# Fitting a nanobody to an EthD family reductase

This site on an EthD family reductase from Sphingomonas asks a binder to handle two kinds of chemistry at once. A helical stretch presents long, positively charged arginines among polar and hydrophobic neighbours, while a nearby strand offers backbone hydrogen-bonding groups between its side chains. The binder, a nanobody, has to cover both while making up for the water it displaces.

Target sequence: MAILSLHYRMPEDGTFDFDYYTSEHLRLVQRIWGPLLTQVQVLKGVAAPGSQANPDFALITLLHFASDADLTSALAHPEAGSLQQDIANFSPVLPAMQFNSELAG

Starting nanobody: QVQLVQSGGGLVQAGGSLRLSCAASVRTFSDYYFGWYRQAPGKQRELVADISSDGSTDYADSGKGRFTISRDNAKNTVYLQMNRLKPEDTAVYYCHAWAPYRTSDQAWGQGTQVTVSS

Predicted structure:
Amino acid sequence: MAILSLHYRMPEDGTFDFDYYTSEHLRLVQRIWGPLLTQVQVLKGVAAPGSQANPDFALITLLHFASDADLTSALAHPEAGSLQQDIANFSPVLPAMQFNSELAG
Amino acid sequence: QVQLVQSGGGLVQAGGSLRLSCAASVRTFSDYYFGWYRQAPGKQRELVADISSDGSTDYADSGKGRFTISRDNAKNTVYLQMNRLKPEDTAVYYCHAWAPYRTSDQAWGQGTQVTVSS
């Protein structure tokens, strides 16, 4: 099981477009990577209890693949560049991307 | 969990038509986006068409103008109408469902063979 995580910081300038992400970006993700994905989890940042401060991250997305080979295939997909290009439509800040494995099942 | 059962498909002559159906077993059908994909032997599974929860459609170039995706929320069913079929449309067709606001809910149909003879 391989997990690709994307961490979008809450922008200081500009806004994160949650509706575009949900309705358009995820649609593009499913179009291109859907056959390779086993699960998609999307976490919307919220303020800590009792805090007025924005969360550090606007959004964290966890993309689950059955294997490292499937993740490699997703990153090598001819249309993967369009996913990166689409980021500008919803986030003024590029996400931090991390490769993960599940620590305990 | 969403389960998808496909029907339709089969053997048809070039120039003919088929309608594929995909019935979903869910209570919240209207929250789902659906896609039809196809996979020819030795090829990767590719998108044919998708439809959003509010009915917005997109089509891959290969079937644009010939294929129509639609949904019937009352019957919890998604359709792919395929007209003017060509031998290159021969593939196994799969429906796919996912909920953008409940992203862990997704499923694939079992697949149905479409064979277009010349």
């Amino acid at each position: 099981m391989a997990i690709l995580s994307l961490h979008y910081r809450m922008p200081e300038d500009g806004t994160f477009d949650f509706d575009y992400y949900t309705s358009e970006h995820l649609r593009l993700v499913q179009r291109i990577w859907g056959p390779l994905l086993t699960q998609v989890q999307v976490l919307k940042g919220v303020a800590a209890p009792g805090s007025q401060a924005n969360p550090d991250f606007a959004l964290i997305t966890l993309l689950h693949f059955a294997s490292d080979a499937d993740l490699t295939s997703a990153l090598a997909h001819p249309e993967a560049g369009s996913l990166q290009q689409d980021i500008a439509n919803f986030s003024p800040v590029l996400p931090a991307m991390q490769f993960n494995s599940e620590l305990a099942g | 969990q969403v389960q998808l059962v496909q029907s339709g498909g089969g053997l048809v002559q070039a120039g003919g038509s088929l309608r594929l159906s995909c019935a979903a077993s869910v209570r919240t059908f209207s929250d789902y986006y659906f896609g039809w994909y196809r996979q020819a032997p030795g090829k990767q599974r590719e998108l044919v068409a998708d439809i959003s929860s509010d009915g917005s459609t997109d089509y891959a170039d290969s079937g644009k103008g010939r294929f129509t995706i639609s949904r019937d929320n009352a019957k919890n069913t998604v359709y792919l109408q395929m007209n003017r079929l060509k031998p290159e449309d021969t593939a196994v067709y799969y429906c796919h469902a996912w909920a953008p606001y409940r992203t862990s809910d997704q499923a694939w149909g079992q697949g149905t063979q479409v064979t277009v003879s010349s």

All structures and binding changes here are computed from predicted interfaces, and none is measured. Residues are numbered sequentially along each chain, with no antibody numbering scheme.

At the start, the nanobody's CDR1 and CDR2 loops gather around target R27, its framework covers target R31 and P35, and CDR3 reaches from target T22 to the strand running from T38 to V42. Each step changes the template, meaning the best design so far, and is compared with it. Changes always refer to nanobody residues.

## Step 1: S104T

Q: What does S104T do in CDR3?

A: Computed binding holds level, and the template stays. Serine makes a backbone-to-backbone hydrogen bond with target V40. Threonine, larger by a methyl group, only grazes target Q39, V40 and Q41, and this looser contact carries no clear cost.

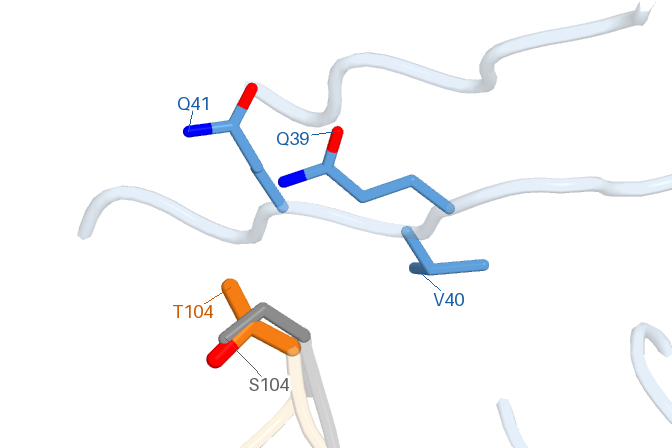
S104T beside target Q39, V40 and Q41, with the old side chain gray, the new one orange and target residues blue. Only one of the repeated predictions is pictured each time, with dashes for its possible hydrogen bonds; some don't hold up in repeat predictions, and the text doesn't count them.

## Step 2: I51W/D58Q

Q: How does the CDR2 pair I51W/D58Q fare?

A: It scores far below the template and is dropped. I51 only brushes target R27, whereas D58 forms salt bridges with target R27 and R31. The variant has no reliably predicted pose, so its contacts cannot be read. Either the added bulk or the lost charge could be responsible.

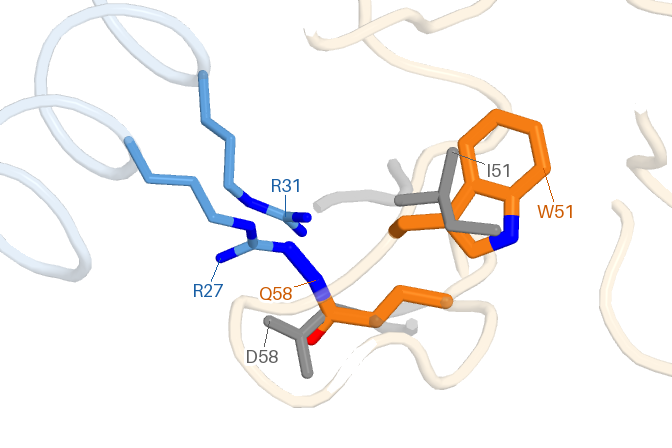
I51W/D58Q with target R27 and R31.

## Step 3: W98H

Q: What follows from W98H in CDR3?

A: Computed binding goes down sharply, so tryptophan stays. W98 lies against L26, R27 and Q30 of the target helix, and with histidine the model cannot place the nanobody with confidence. The smaller, more polar ring probably cannot replace that broad packing surface.

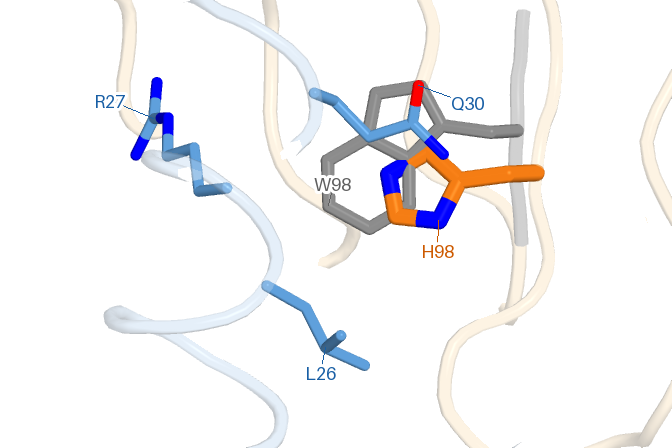
W98H with target L26, R27 and Q30.

## Step 4: D58E

Q: What is the effect of D58E in CDR2?

A: The change is computed to be neutral and is not kept. Aspartate pairs with both target arginines, while the longer glutamate pairs with R31 and only rests against R27. Nanobody Q106 also loses its hydrogen bond to the backbone of target T38. Neither lost bond appears essential.

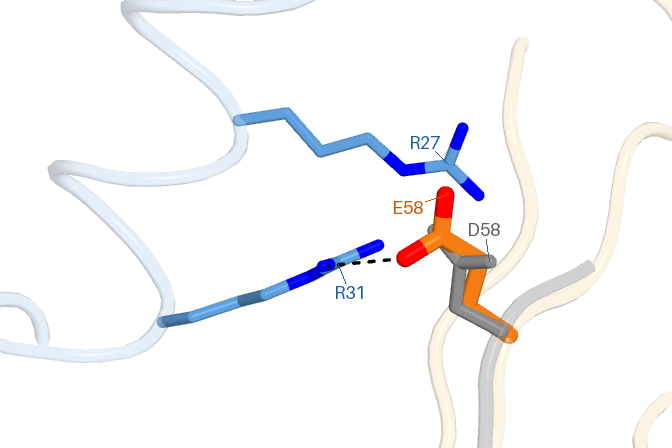
D58E with target R27 and R31.

## Step 5: Q106M

Q: How does Q106M, in CDR3, compare with the template?

A: Computed binding goes up, and this design becomes the template. Glutamine offers a hydrogen bond to the backbone of target T38, whereas methionine settles against target L37, T38 and Q39. A flexible, nonpolar side chain seems to gain more by covering this surface than the amide gains from its bond. The improvement comes even though nanobody D50 loses its salt bridge with target R31.

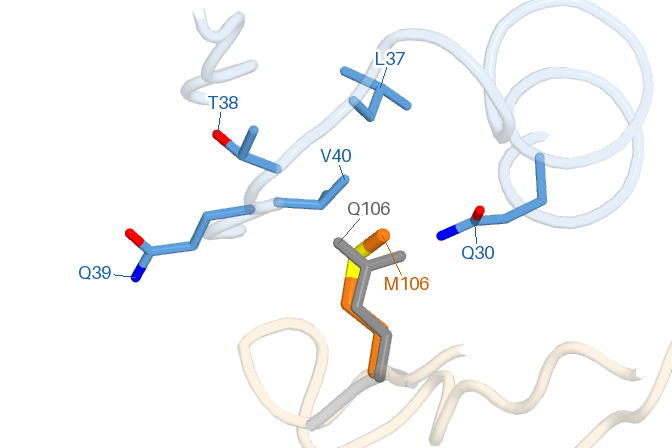
Q106M with target Q30, L37, T38, Q39 and V40.

## Step 6: T103P/S104T

Q: What happens when CDR3 takes T103P/S104T?

A: The pair is computed to be favorable, and both changes enter the template. T103 hydrogen-bonds to the backbone of target V40 and V42 and packs against both. Proline gives up the bonds, keeps the packing and reaches target L26 as well. T104 retains serine's backbone bond to target V40 and adds contact with Q41.

Proline's nonpolar ring plausibly suits the leucine and valines, and it may stiffen the loop. This step alone cannot divide the credit between the two changes.

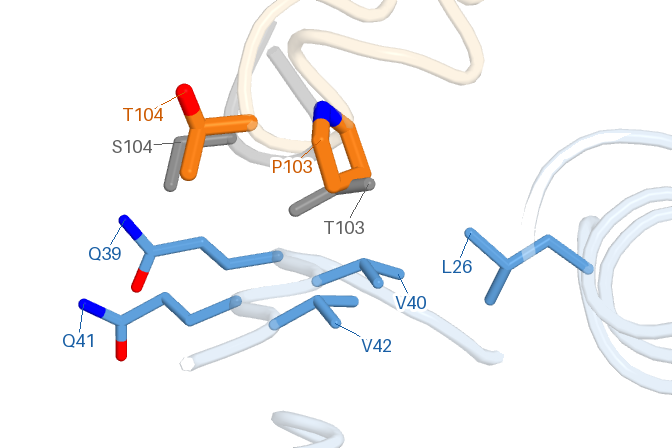
T103P/S104T with target L26, Q39, V40, Q41 and V42.

## Step 7: S52Y/D58L

Q: Where does S52Y/D58L, in CDR2, leave the design?

A: It scores far below the template and is set aside. S52 only skims target R27, while D58 packs against target R31 and forms a salt bridge with it. No dependable pose emerges for the variant. Tyrosine might crowd the interface, or leucine might be a poor partner for arginine, but the two effects cannot be separated.

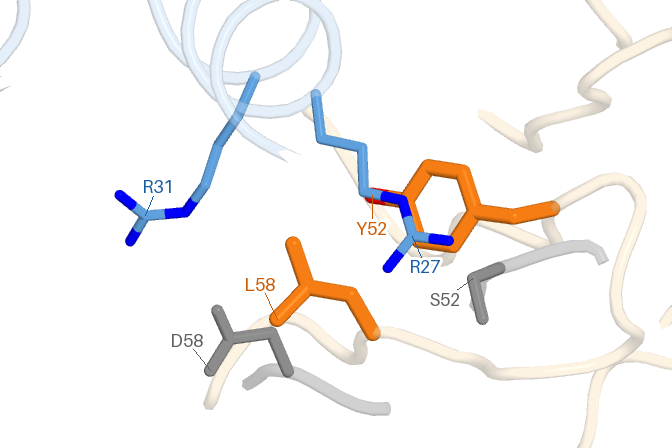
S52Y/D58L with target R27 and R31.

## Step 8: D58Y

Q: What comes of D58Y in CDR2?

A: Computed binding goes up, and Y58 joins the template. The salt bridge with target R31 disappears, but tyrosine still lies against that residue, and nanobody H96 gains a hydrogen bond to target Q30. An aromatic ring can pair well with arginine's flat, charged tip, which may explain the gain. Position 58 evidently needs no negative charge, so charge loss alone is a weak explanation for steps 2 and 7.

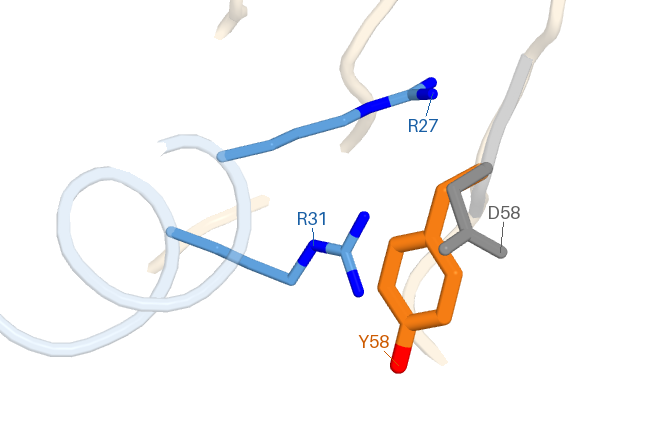
D58Y with target R27 and R31.

## Step 9: D54R/A99N

Q: What does combining D54R in CDR2 with A99N in CDR3 do?

A: Computed binding barely moves, and neither change is kept. Neither position has a lasting contact with the target, before or after. Elsewhere, nanobody Y37 gains a hydrogen bond to the backbone of target R31 and M106 loses contact with target Q39, with no clear net effect.

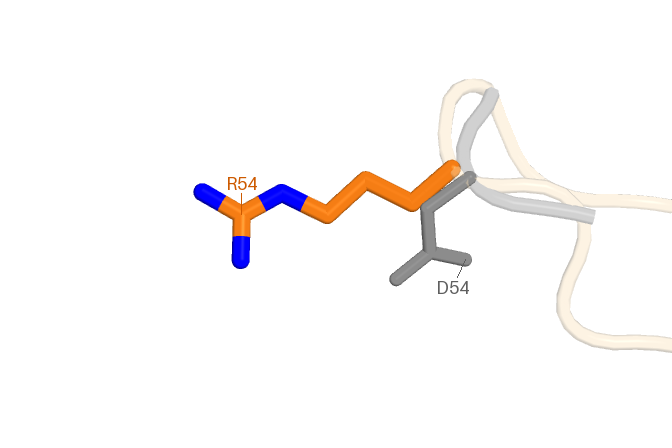
D54R, with no target residue close enough to be drawn.

## Step 10: D54R

Q: And D54R by itself?

A: It scores level with the template, which is retained. Neither aspartate nor arginine engages the target steadily, which probably explains why even a reversal of charge goes unnoticed.

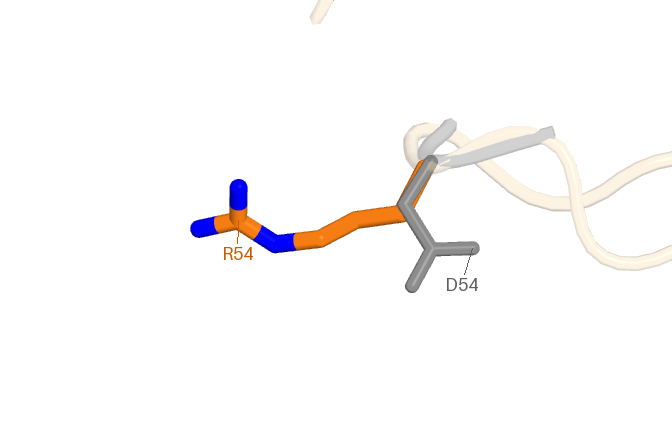
D54R, with no target residue near enough to appear.

## Step 11: Y33W

Q: How does CDR1 respond to Y33W?

A: The change is computed to be strongly unfavorable and is discarded. In the template, Y33 packs against target S23 and R27 and hydrogen-bonds to the S23 backbone. Tryptophan keeps the packing but loses the bond.

The H96 bond to target Q30 also goes, as do the contacts of P103 with target L26 and W108 with target G34, although P103 picks up target Q41. These scattered effects suggest that the larger ring shifts how the whole nanobody sits.

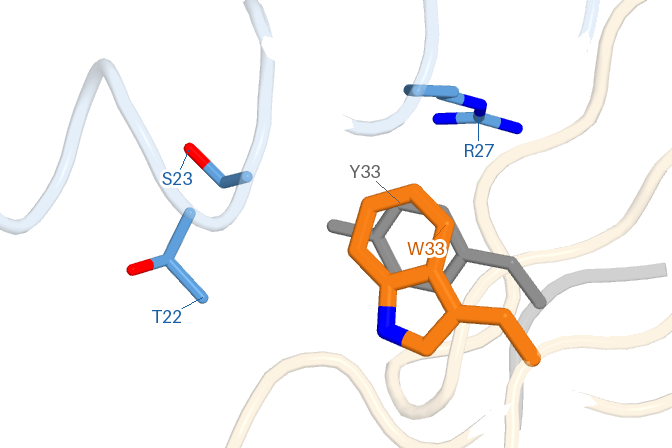
Y33W with target T22, S23 and R27.

## Step 12: G55S

Q: What does G55S do in CDR2?

A: Computed binding is essentially unchanged, so glycine stays. The position makes no steady contact with the target as either residue, leaving the added hydroxyl with no apparent partner there.

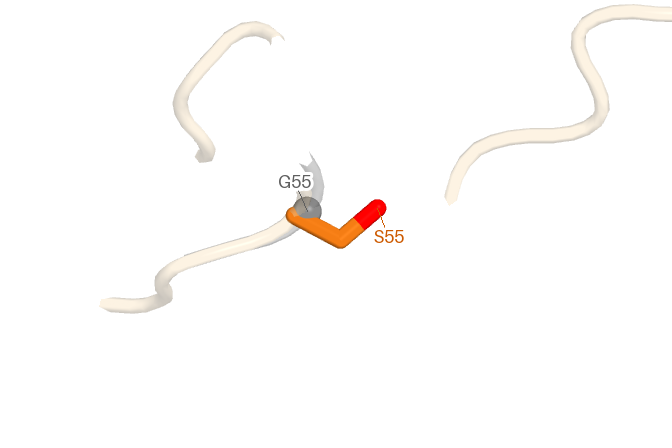
G55S, with no target residue within drawing range.

## Step 13: A99N/R102N

Q: What is the result of A99N/R102N in CDR3?

A: The pair is computed to be neutral and is not carried forward. Both positions lie next to residues that touch the target, yet neither holds a contact of its own, before or after. Belonging to a binding loop does not by itself make a side chain important.

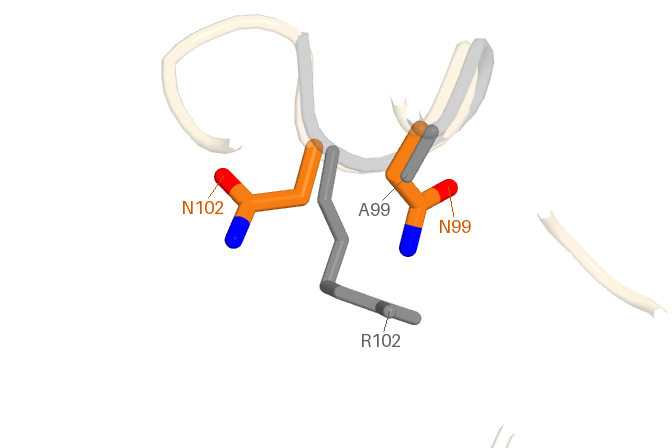
A99N/R102N, with no target residue close enough to be shown.

## Step 14: Y33Q/Y101D

Q: How does the design fare with Y33Q in CDR1 and Y101D in CDR3?

A: Computed binding goes down steeply, and both tyrosines stay. Q33 still meets target R27 but loses tyrosine's packing and hydrogen bond at target S23. D101 gives up the contact that Y101 makes with target T22. Also lost are the H96 bond to target Q30 and the packing of P100 on target T22 and M106 on target T38. Removing two rings probably leaves the helix poorly covered, though each change's share is unknown.

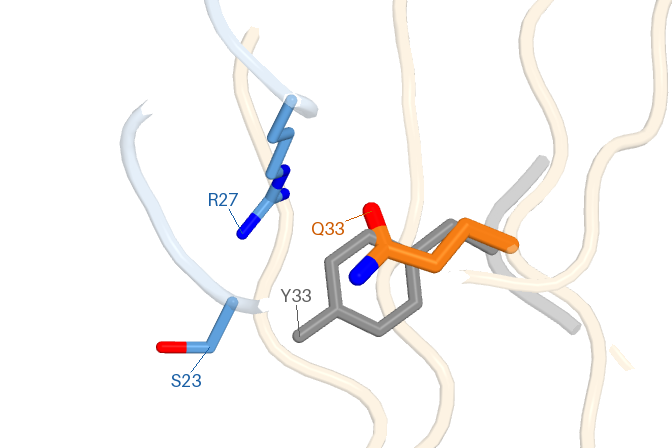
Y33Q with target S23 and R27.

## Step 15: S56G/P103D

Q: What follows from S56G in CDR2 together with P103D in CDR3?

A: The variant scores below the template and is not adopted. Position 56 keeps its hydrogen bond to target R27, which is made through the nanobody backbone. D103 bonds to the backbone of target V42 and touches Q41, but loses proline's packing on L26, V40 and V42. Nanobody M106 also slips off target T38. A charge beside that hydrophobic patch is the likelier cause, although glycine's flexibility could contribute.

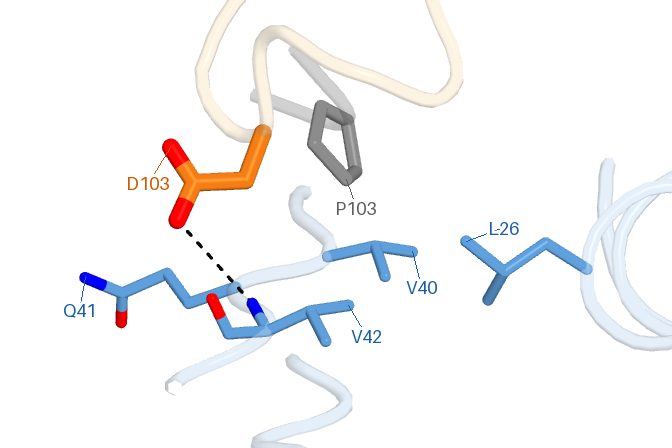
P103D with target L26, V40, Q41 and V42.

## Step 16: T104S

Q: What happens when T104S restores the original CDR3 serine?

A: Computed binding stays about the same, and the template keeps threonine. Serine loses the contact with target Q41 but preserves the backbone bond to V40. Together with step 1, this suggests that the methyl group matters little and that proline supplies most of the gain in step 6.

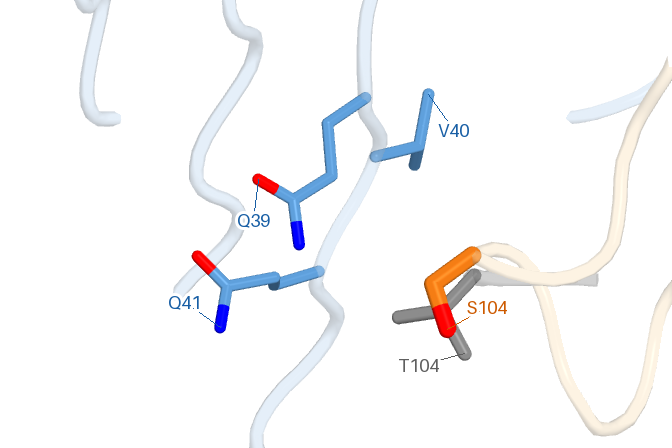
T104S with target Q39, V40 and Q41.

## Step 17: A99N

Q: What does A99N do alone in CDR3?

A: It scores on a par with the template, so alanine remains. Neither side chain has a persistent target contact. Nanobody M106 loses its packing on target Q39, as in step 9, again without a clear penalty.

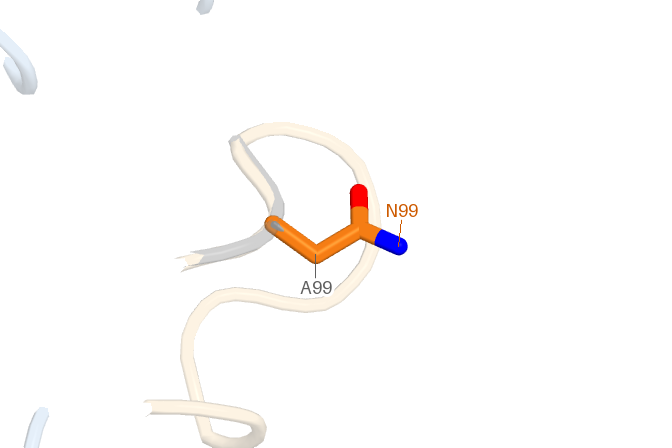
A99N, with no target residue near enough to be drawn.

## Step 18: T57S

Q: How does T57S compare, in CDR2?

A: The change is computed to be neutral, and the template stands. Threonine and serine both make only glancing contact with target R27, so the methyl group probably has little to contribute.

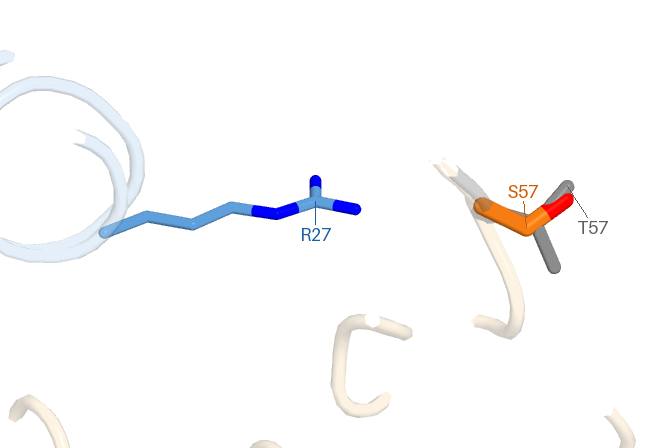
T57S with target R27.

## Step 19: H96N

Q: What is the effect of H96N in CDR3?

A: Computed binding goes down by a wide margin, and histidine is kept. H96 hydrogen-bonds to target Q30, whereas asparagine hardly reaches it. Nanobody Y33 also loses both its bond and its packing at target S23. Asparagine can form hydrogen bonds too, so histidine's reach and shape seem to be what count. As in steps 11 and 14, the bonds at S23 and Q30 vanish together, hinting that they support each other.

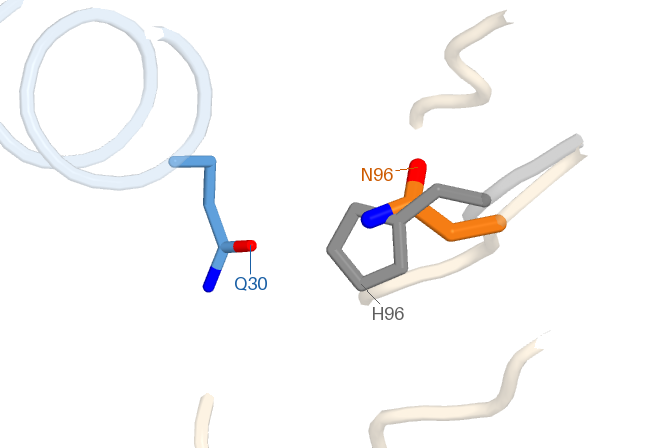
H96N with target Q30.

## The resulting design

The best design overall carries D58Y/T103P/S104T/Q106M. It scores far above the starting nanobody, and its interface is predicted with confidence.

Final nanobody: QVQLVQSGGGLVQAGGSLRLSCAASVRTFSDYYFGWYRQAPGKQRELVADISSDGSTYYADSGKGRFTISRDNAKNTVYLQMNRLKPEDTAVYYCHAWAPYRPTDMAWGQGTQVTVSS

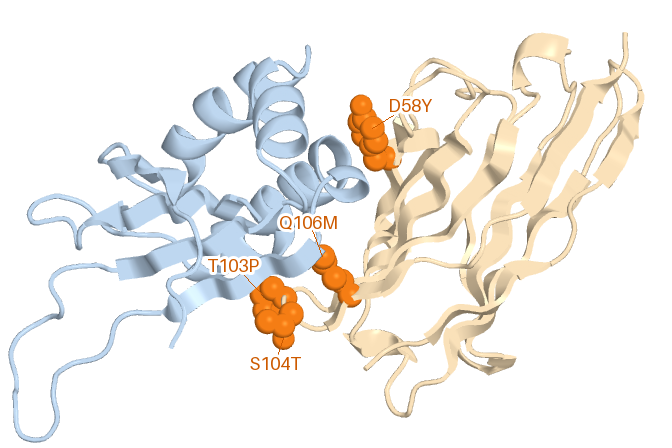
The whole final complex, with the target pale blue, the nanobody pale orange and side chains that differ from the start as orange spheres.

## What this target wants from a binder

Along the target helix, the predictions favor rings of particular sizes: binder Y33 at target S23 and R27, W98 across R27 and Q30, and H96 hydrogen-bonding to Q30. At target R31, tyrosine in position 58 scores above aspartate. Binder D50 supplies salt bridges to both arginines in the final model, and framework Y37, R45, L47 and W108 cover the region from target Q30 to P35, although none of these five is varied.

Along the target strand, the predictions favor nonpolar packing, with binder P103 against L26, V40 and V42, and M106 across L37 to V40. Position 104 bonds to target V40 through its backbone and accepts serine or threonine. The changes tried at binder positions 54, 55, 57, 99 and 102 make little computed difference.

The predictions argue against shrinking H96 or W98 and against enlarging Y33 to tryptophan. On the less certain evidence of paired changes, they also discourage bulky residues at 51 or 52, small polar replacements for the tyrosines at 33 and 101, and a negative charge at 103.